A lysine stands on a helix of this target, a CheY-like response regulator from Methanocella, with leucines close on either side. Its side chain offers a binder two things: a greasy stem to lie against and a positive charge at the tip. The binder here is a nanobody, and every structure and binding effect described is computed rather than measured.

The target sequence: MPMIECSPACRVGIAIVEDEKELVKVYEKAFSRRKIEICFIAYDGLEAVKLYLSCTPRPHAVLMDYRLPIMNGLEATSEIKKIDPEAKVIFLSADVSVRDDAMKAGAFAFLKKPASLKEILDTVQKALGRIPAV

The starting nanobody: QVQLQESGGGLVQAGGSLRLSCAASGRTFSRYNMGWFRQAPGKEREFVAAVFAADGSTYNADSVKGRFTISRDNAKNTVSLQMNSLKPEDTAVYYCAALRLPPGSHRLEEYWGQGTQVTVSS

This is the structural model for those sequences.
């Protein structure tokens, strides 16, 4: 059987949308150690939309930074939720004034920067369904 | 290796209609998700509409929902955008895009046309 055969139940891993490449490397290492598959990495909001339109299978969750070139994280979240209403977007921002807008756009969670890597990983694990309700 | 050519742009009065077409050359058109993006003067390029290769489902940006309809014809290697109830805010260069993320890859295959101008006068 070929490794890649997409079915409607085929949602795995996480997408990372972050313009700081060093921070992306930190996320990549942390997710790899937890066996969290990375579906794609985007360095701006428009790239995130293009990759989301093209990704098969779809990521289960998206780690979305607010401040991005080209298209910011709020705009990108809105477009991704239209493409895939079941996407779980974990929104990251140093600017807490955008929390209500992010949740209105359909974010699964909002994390205030600076957020610890543990806090980010815990939230990702909840979005993936790896941390049970109890 | 995928070449895209848009056509059908032009000048139209508000409330009018235009139909954009995008002809693709290349033997694997049916494997690509197809989309329309636009860029108004002084603004960033934005998503307009997409049609997926896998199941033919379509998505529209909120700004064009109910007014624009994307469709594809795999036999003719074309994608079209029917634009109704046009507004001055729809004035932009419209770009056709072919997008694919191969299985197991993190590198997006993307091909773009040169764009076609749509101008909506009030």
């Amino acid at each position: 059987m070929p490794m890649i055969e997409c079915s409607p139940a085929c949602r795995v891993g996480i997408a990372i949308v972050e313009d700081e490449k060093e921070l992306v490397k930190v996320y990549e290492k942390a997710f790899s150690r937890r066996k969290i598959e990375i579906c794609f990495i985007a360095y701006d909001g428009l790239e995130a939309v293009k990759l989301y339109l093209s990704c098969t299978p779809r990521p289960h969750a998206v780690l979305m930074d607010y401040r991005l070139p080209i298209m910011n994280g709020l705009e990108a979240t809105s477009e991704i939720k239209k493409i895939d209403p079941e996407a779980k977007v974990i929104f990251l921002s140093a600017d807490v004034s955008v929390r209500d807008d992010a949740m209105k756009a359909g974010a699964f969670a909002f994390l205030k920067k600076p957020a610890s890597l543990k806090e980010i990983l815990d939230t990702v694990q909840k979005a993936l369904g790896r941390i049970p309700a109890v | 290796q995928v070449q895209l050519q848009e056509s059908g742009g032009g000048l139209v009065q508000a409330g009018g209609s235009l139909r954009l077409s995008c002809a693709a050359s290349g033997r694997t058109f049916s494997r690509y998700n197809m989309g329309w993006f636009r860029q108004a003067p002084g603004k960033e390029r934005e998503f307009v509409a997409a049609v997926f290769a896998a199941d033919g489902s379509t998505y529209n940006a909120d700004s064009v929902k109910g007014r624009f309809t994307i469709s594809r014809d795999n036999a003719k290697n074309t994608v079209s955008l029917q634009m109704n109830s046009l507004k001055p805010e729809d004035t932009a260069v419209y770009y056709c895009a072919a997008l694919r993320l191969p299985p197991g890859s993190h590198r997006l295959e993307e091909y773009w046309g040169q764009g076609t101008q749509v101008t909506v006068s009030s």

Residues are numbered sequentially along each chain, without an antibody scheme. That lysine is the target's K50, and its neighbours are L46, L51 and L53. Each variant is compared with the reference, the best design so far, which begins as the starting nanobody.

## Tryptophan at 99

The binder's L99, in CDR3, rests against the target's K50 and L53. If L99W were the only change, would binding stay the same? No, it is predicted to fall. The variant has no reliable pose, perhaps because tryptophan's double ring is too large here.

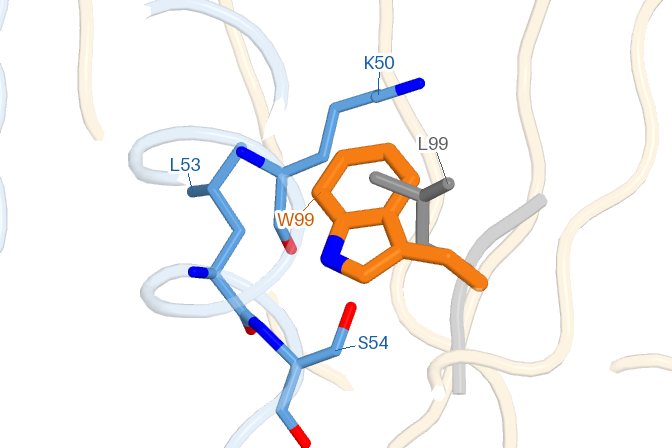
L99W laid onto the reference pose near K50, L53 and S54, with the old side chain gray, the new one orange and target residues blue. In every panel, a dashed line is a polar contact in that particular model; only those that persist from model to model count as bonds in the text.

## Tyrosine at 110

E110, also in CDR3, forms a salt bridge with the target's K50. After E110Y, does the binder hold more or less tightly? Less tightly, the prediction says. No dependable pose emerges, plausibly because neutral tyrosine cannot replace the charge pairing.

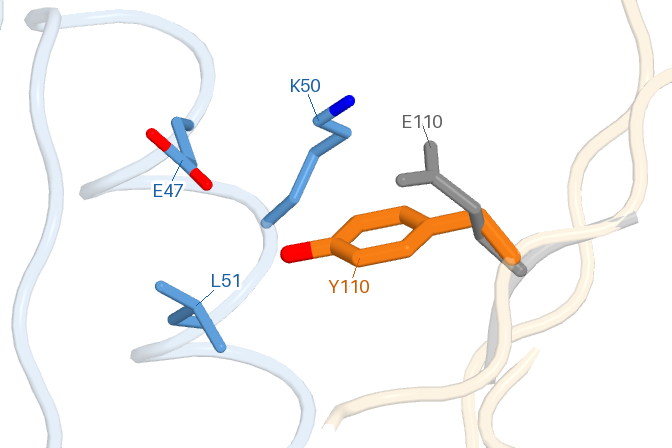
E110Y laid onto the reference pose near the target's E47, K50 and L51.

## Threonine at 52

In CDR2, F52 lies against the target's L53 and R58. Is F52T worth making? Probably, yes: a large gain is predicted, and this becomes the reference.

T52 only grazes L53, but its neighbours adjust. The binder's N33 moves its hydrogen bond from the target's L53 backbone to S54, and the binder's Y59 meets L53 as its F47 leaves it. The phenyl ring may have kept the surfaces from settling together.

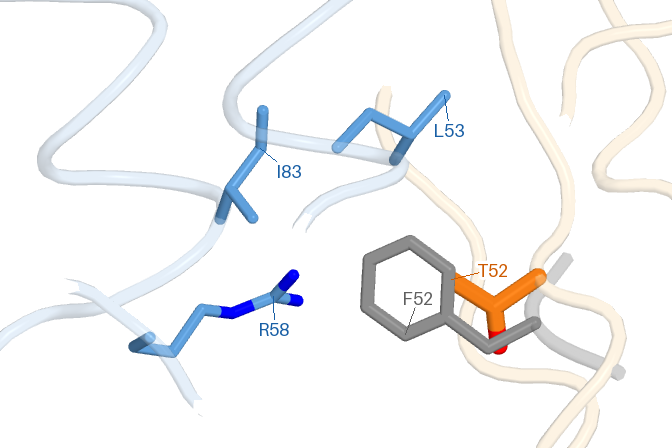
F52T beside the target's L53, R58 and I83.

## Isoleucine at 108

CDR3's L108 sits against the target's K50 and L51. Had the binder carried L108I, would it hold more firmly? No, far less firmly, by prediction. Isoleucine touches the same residues, so the contacts don't explain the drop.

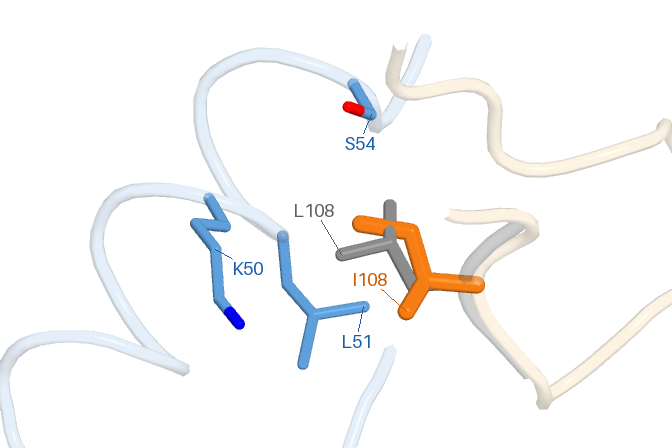
L108I beside the target's K50, L51 and S54.

## Phenylalanine at 59

CDR2's Y59 leans on the target's L53, K82 and I83. With Y59F alone, would binding be unchanged? No, it is expected to decrease. The ring keeps all those partners, leaving no clear reason why the hydroxyl matters here.

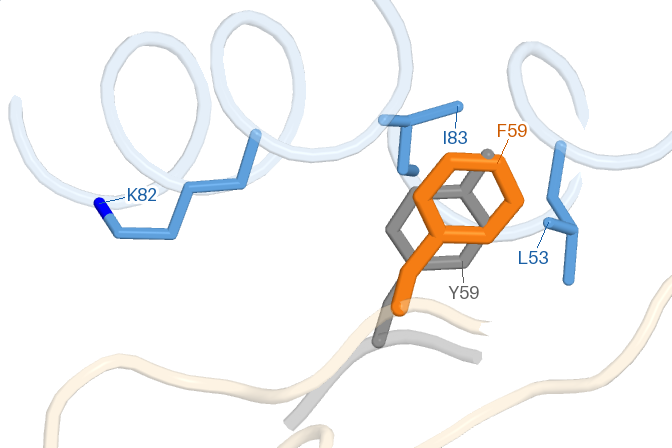
Y59F beside the target's L53, K82 and I83.

## Isoleucine at 99

In this reference, L99 touches only the target's K50. Does L99I tighten or loosen the grip? It loosens it greatly in the prediction. I99 still meets K50, so contacts offer no explanation, though branching next to the backbone may suit this spot poorly.

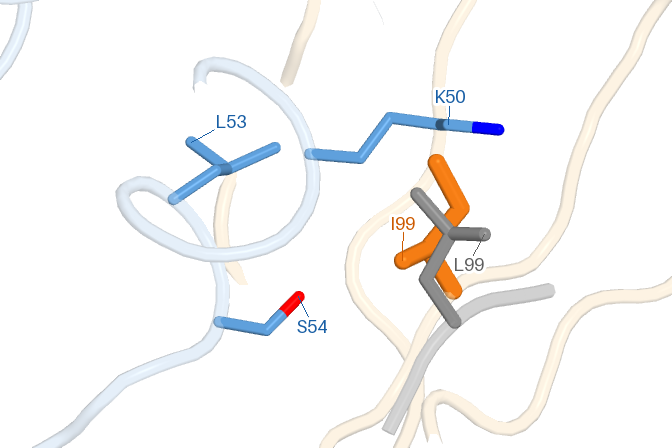
L99I beside the target's K50, L53 and S54.

## Tyrosine at 100

CDR3's R100 just brushes the target's S54. Is there anything to gain from R100Y? Not for binding; no real change is expected, and the reference keeps arginine. Tyrosine makes equally faint contact, suggesting this side chain contributes little.

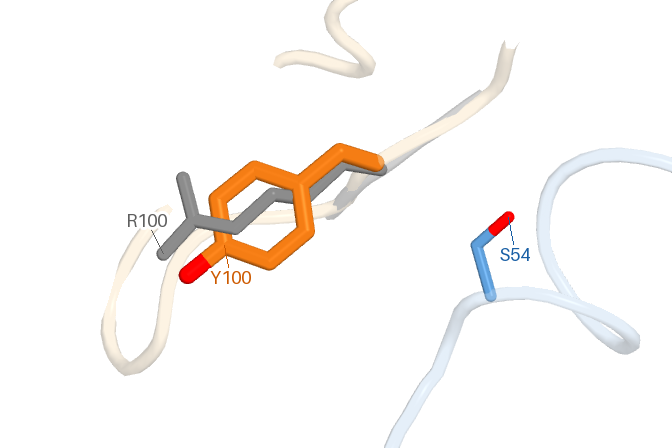
R100Y beside the target's S54.

## Positions 50, 59 and 108

The binder's A50 touches the target's L53, Y59 meets L53, K82 and I83, and L108 meets K50 and L51. Would A50T, Y59F and L108Q together give a firmer hold? No, a much weaker one is predicted, without a trustworthy pose. Two substitutions bring polar groups to greasy contacts, and Y59F already scored poorly alone, but the blame cannot be divided.

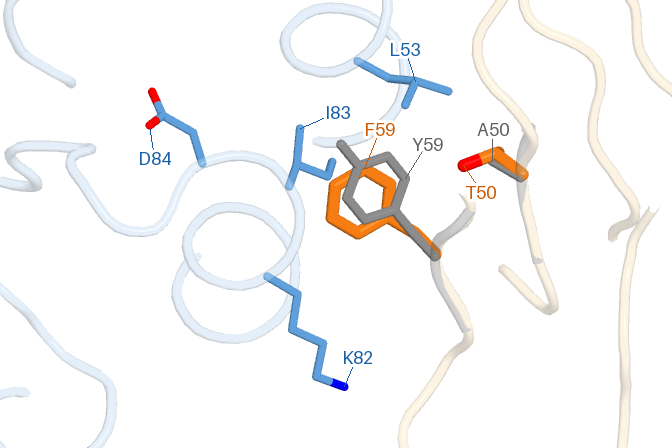
Y59F and A50T laid onto the reference pose near the target's L53, K82, I83 and D84.

## Lysine at 110

E110 still pairs with the target's K50. If E110K were the sole difference, would binding hold steady? No, it is predicted to drop sharply. The pose becomes uncertain, probably because like charges now face each other where a salt bridge stood.

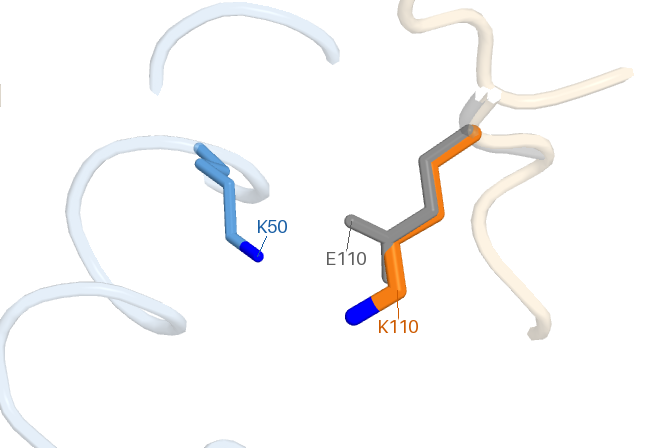
E110K laid onto the reference pose near the target's K50.

## Asparagine at 101

CDR3's L101 nestles against the target's L51, S54 and C55. After L101N, is binding stronger or weaker? Much weaker, as modelled, with no convincing pose. Asparagine is near leucine in size but polar, so this patch likely prefers a hydrophobic partner.

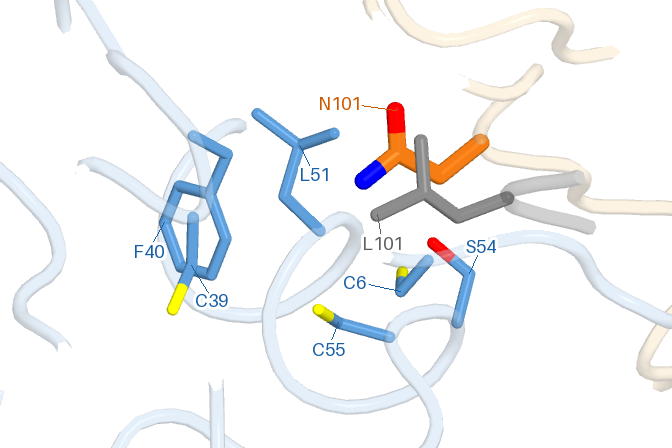
L101N near the target's C6, C39, F40, L51, S54 and C55.

## Phenylalanine at 99

L99 remains against the target's K50. Is L99F worth a try? Probably, yes. A gain is predicted, and the variant becomes the reference.

F99 reaches both K50 and L53. Farther along CDR3, H106 now meets the target's F40 and I41, with a backbone-to-backbone hydrogen bond to I41, while the binder's A50 loses L53 and Y59 loses K82. A single flat ring seems to fit where tryptophan and isoleucine do not.

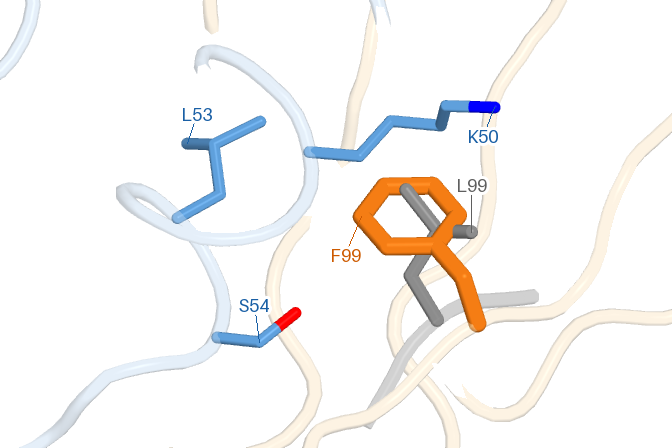
L99F beside the target's K50, L53 and S54.

## Serine at 108

L108 now contacts the target's E47 as well as K50 and L51. Had it been replaced by L108S, would the hold be firmer? No, it is predicted to weaken. Serine keeps only L51, apparently too short to cover the rest, and a new contact between the binder's F47 and the target's E79 does not make up for it.

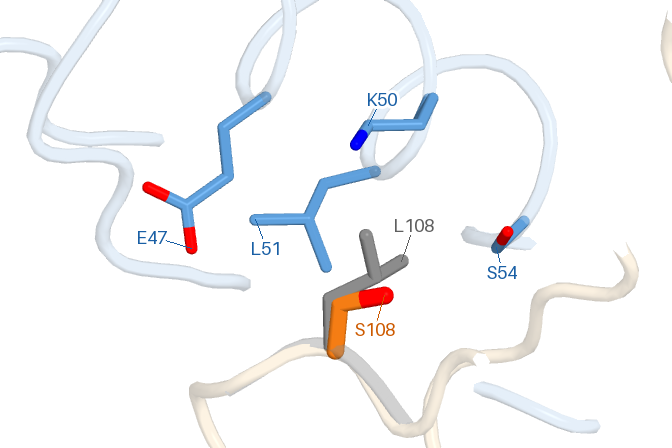
L108S beside the target's E47, K50, L51 and S54.

## Phenylalanine at 59, revisited

Y59 now rests on the target's L53 and I83. Would Y59F leave binding the same this time? Yes, about the same by prediction, and tyrosine stays. The ring keeps both contacts. Since this substitution was unfavourable earlier, the hydroxyl's value seems to depend on the surrounding design.

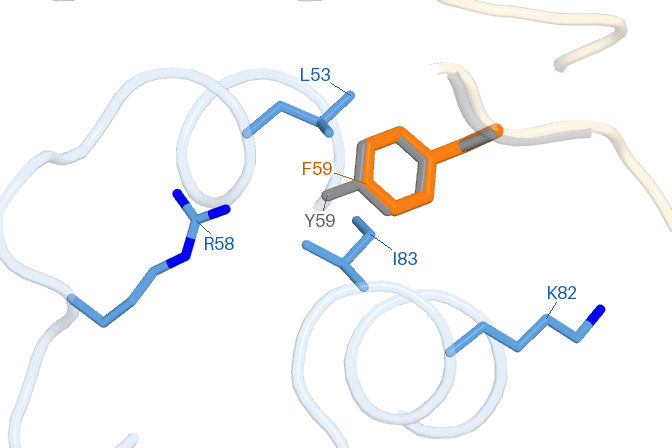
Y59F beside the target's L53, R58, K82 and I83.

## Glycine at 59

Y59G removes the whole side chain that meets the target's L53 and I83. Does the binder then hold more or less tightly? Far less tightly, it is predicted. G59 has no lasting target contact, though the binder's F47 picks up the target's E79. The ring appears to do most of this position's work.

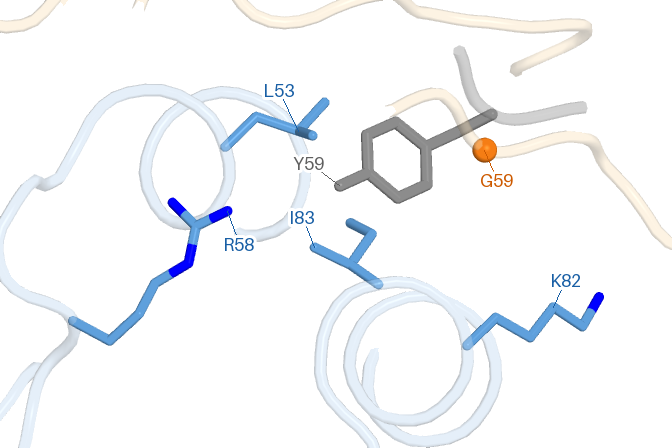
Y59G beside the target's L53, R58, K82 and I83.

## Arginine at 110

E110 keeps its salt bridge to the target's K50. Would E110R pay off? Probably not; a steep fall is predicted, with no settled pose. Both positive replacements suffer large losses and neutral tyrosine a more moderate one, which fits a need for negative charge opposite K50.

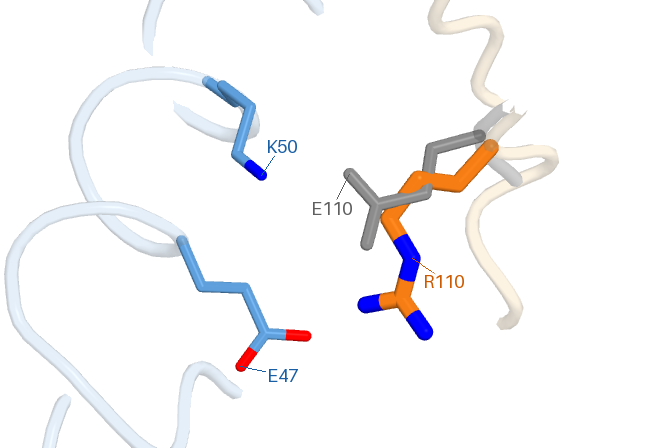
E110R laid onto the reference pose near the target's E47 and K50.

## Tyrosine at 99

F99 lies across the target's K50 and L53. Had the binder carried F99Y, would it grip more firmly? No, much less firmly in the prediction, and the pose is unreliable. Like tryptophan, tyrosine adds size and a polar group, which a snug, greasy spot may not accommodate.

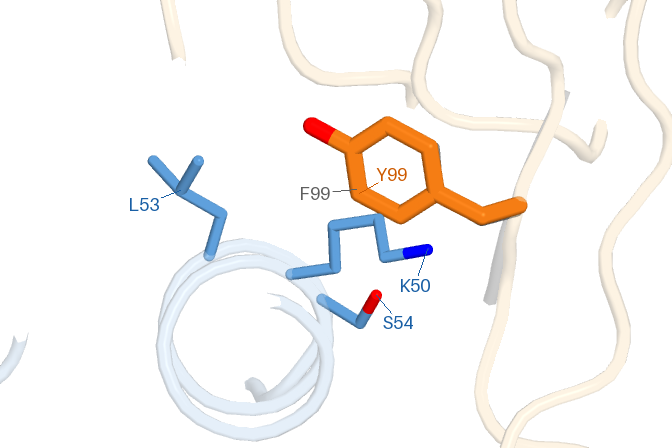
F99Y near the target's K50, L53 and S54.

## Positions 33, 52 and 108

CDR1's N33 hydrogen-bonds to the target's S54, T52 grazes L53, and L108 meets E47, K50 and L51. With N33S, T52R and L108I together, would binding stay the same? No, it is predicted to increase, and all three enter the reference.

S33 and I108 keep their predecessors' partners. R52 lies against the target's L53 and hydrogen-bonds to T56 and the backbones of L53 and C55, despite the like charge of the target's R58 nearby. In CDR3, F99's backbone bonds to S54, R107 meets I41, and L101 trades S54 and C55 for F40.

R52's bonds are a tempting explanation, but no variant isolates them. Nor can we tell whether L108I, so costly alone in an earlier reference, helps here or is simply carried along.

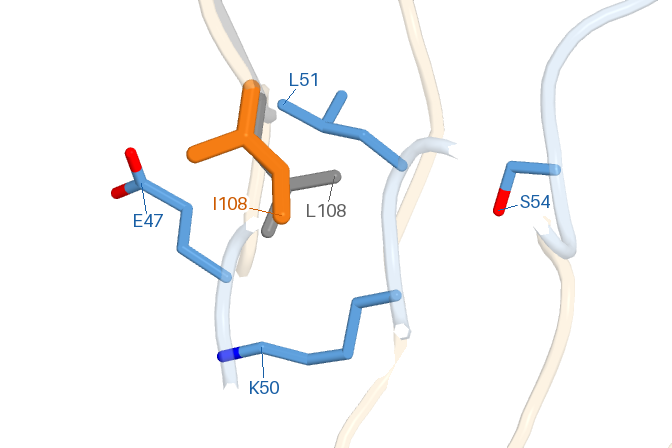
L108I beside the target's E47, K50, L51 and S54.

## What this target wants

That variant is the best overall. It differs from the start by N33S, F52R, L99F and L108I, with a confidently modelled interface and far stronger predicted binding.

The final sequence: QVQLQESGGGLVQAGGSLRLSCAASGRTFSRYSMGWFRQAPGKEREFVAAVRAADGSTYNADSVKGRFTISRDNAKNTVSLQMNSLKPEDTAVYYCAAFRLPPGSHRIEEYWGQGTQVTVSS

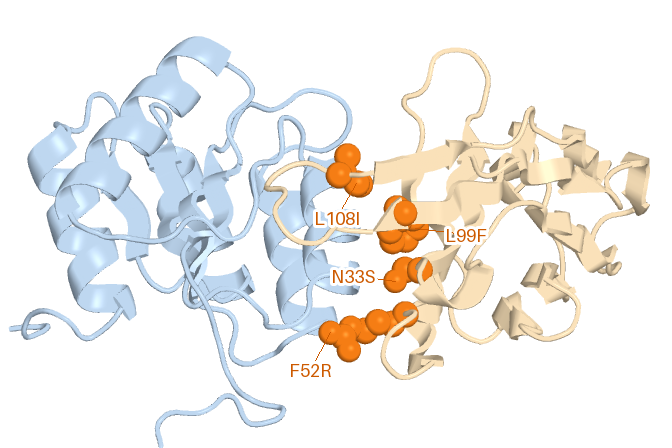
The final complex, with the target pale blue, the binder pale orange and side chains that differ from the start as orange spheres.

The predictions favour serving both parts of the target's K50: glutamate at binder position 110 for its charge, and hydrophobic side chains around its stem. Phenylalanine is the best residue tried at 99, spanning K50 and L53. Leucine suits 101, against the target's L51, and 108 favours leucine, with isoleucine succeeding only alongside other substitutions. Position 59 needs its aromatic ring on the target's L53 and I83.

Polar contacts line the edge. Binder position 33 bonds to the target's S54, and 52 does better with threonine, or arginine in the final combination, than with phenylalanine. The binder's H106 and R107 reach the target's loop around I41, and R107 also pairs with E47, though neither position was varied.

The predictions argue against losing or reversing the charge at 110, against tryptophan, tyrosine or isoleucine at 99, against asparagine at 101 or serine at 108, and against stripping the ring from 59.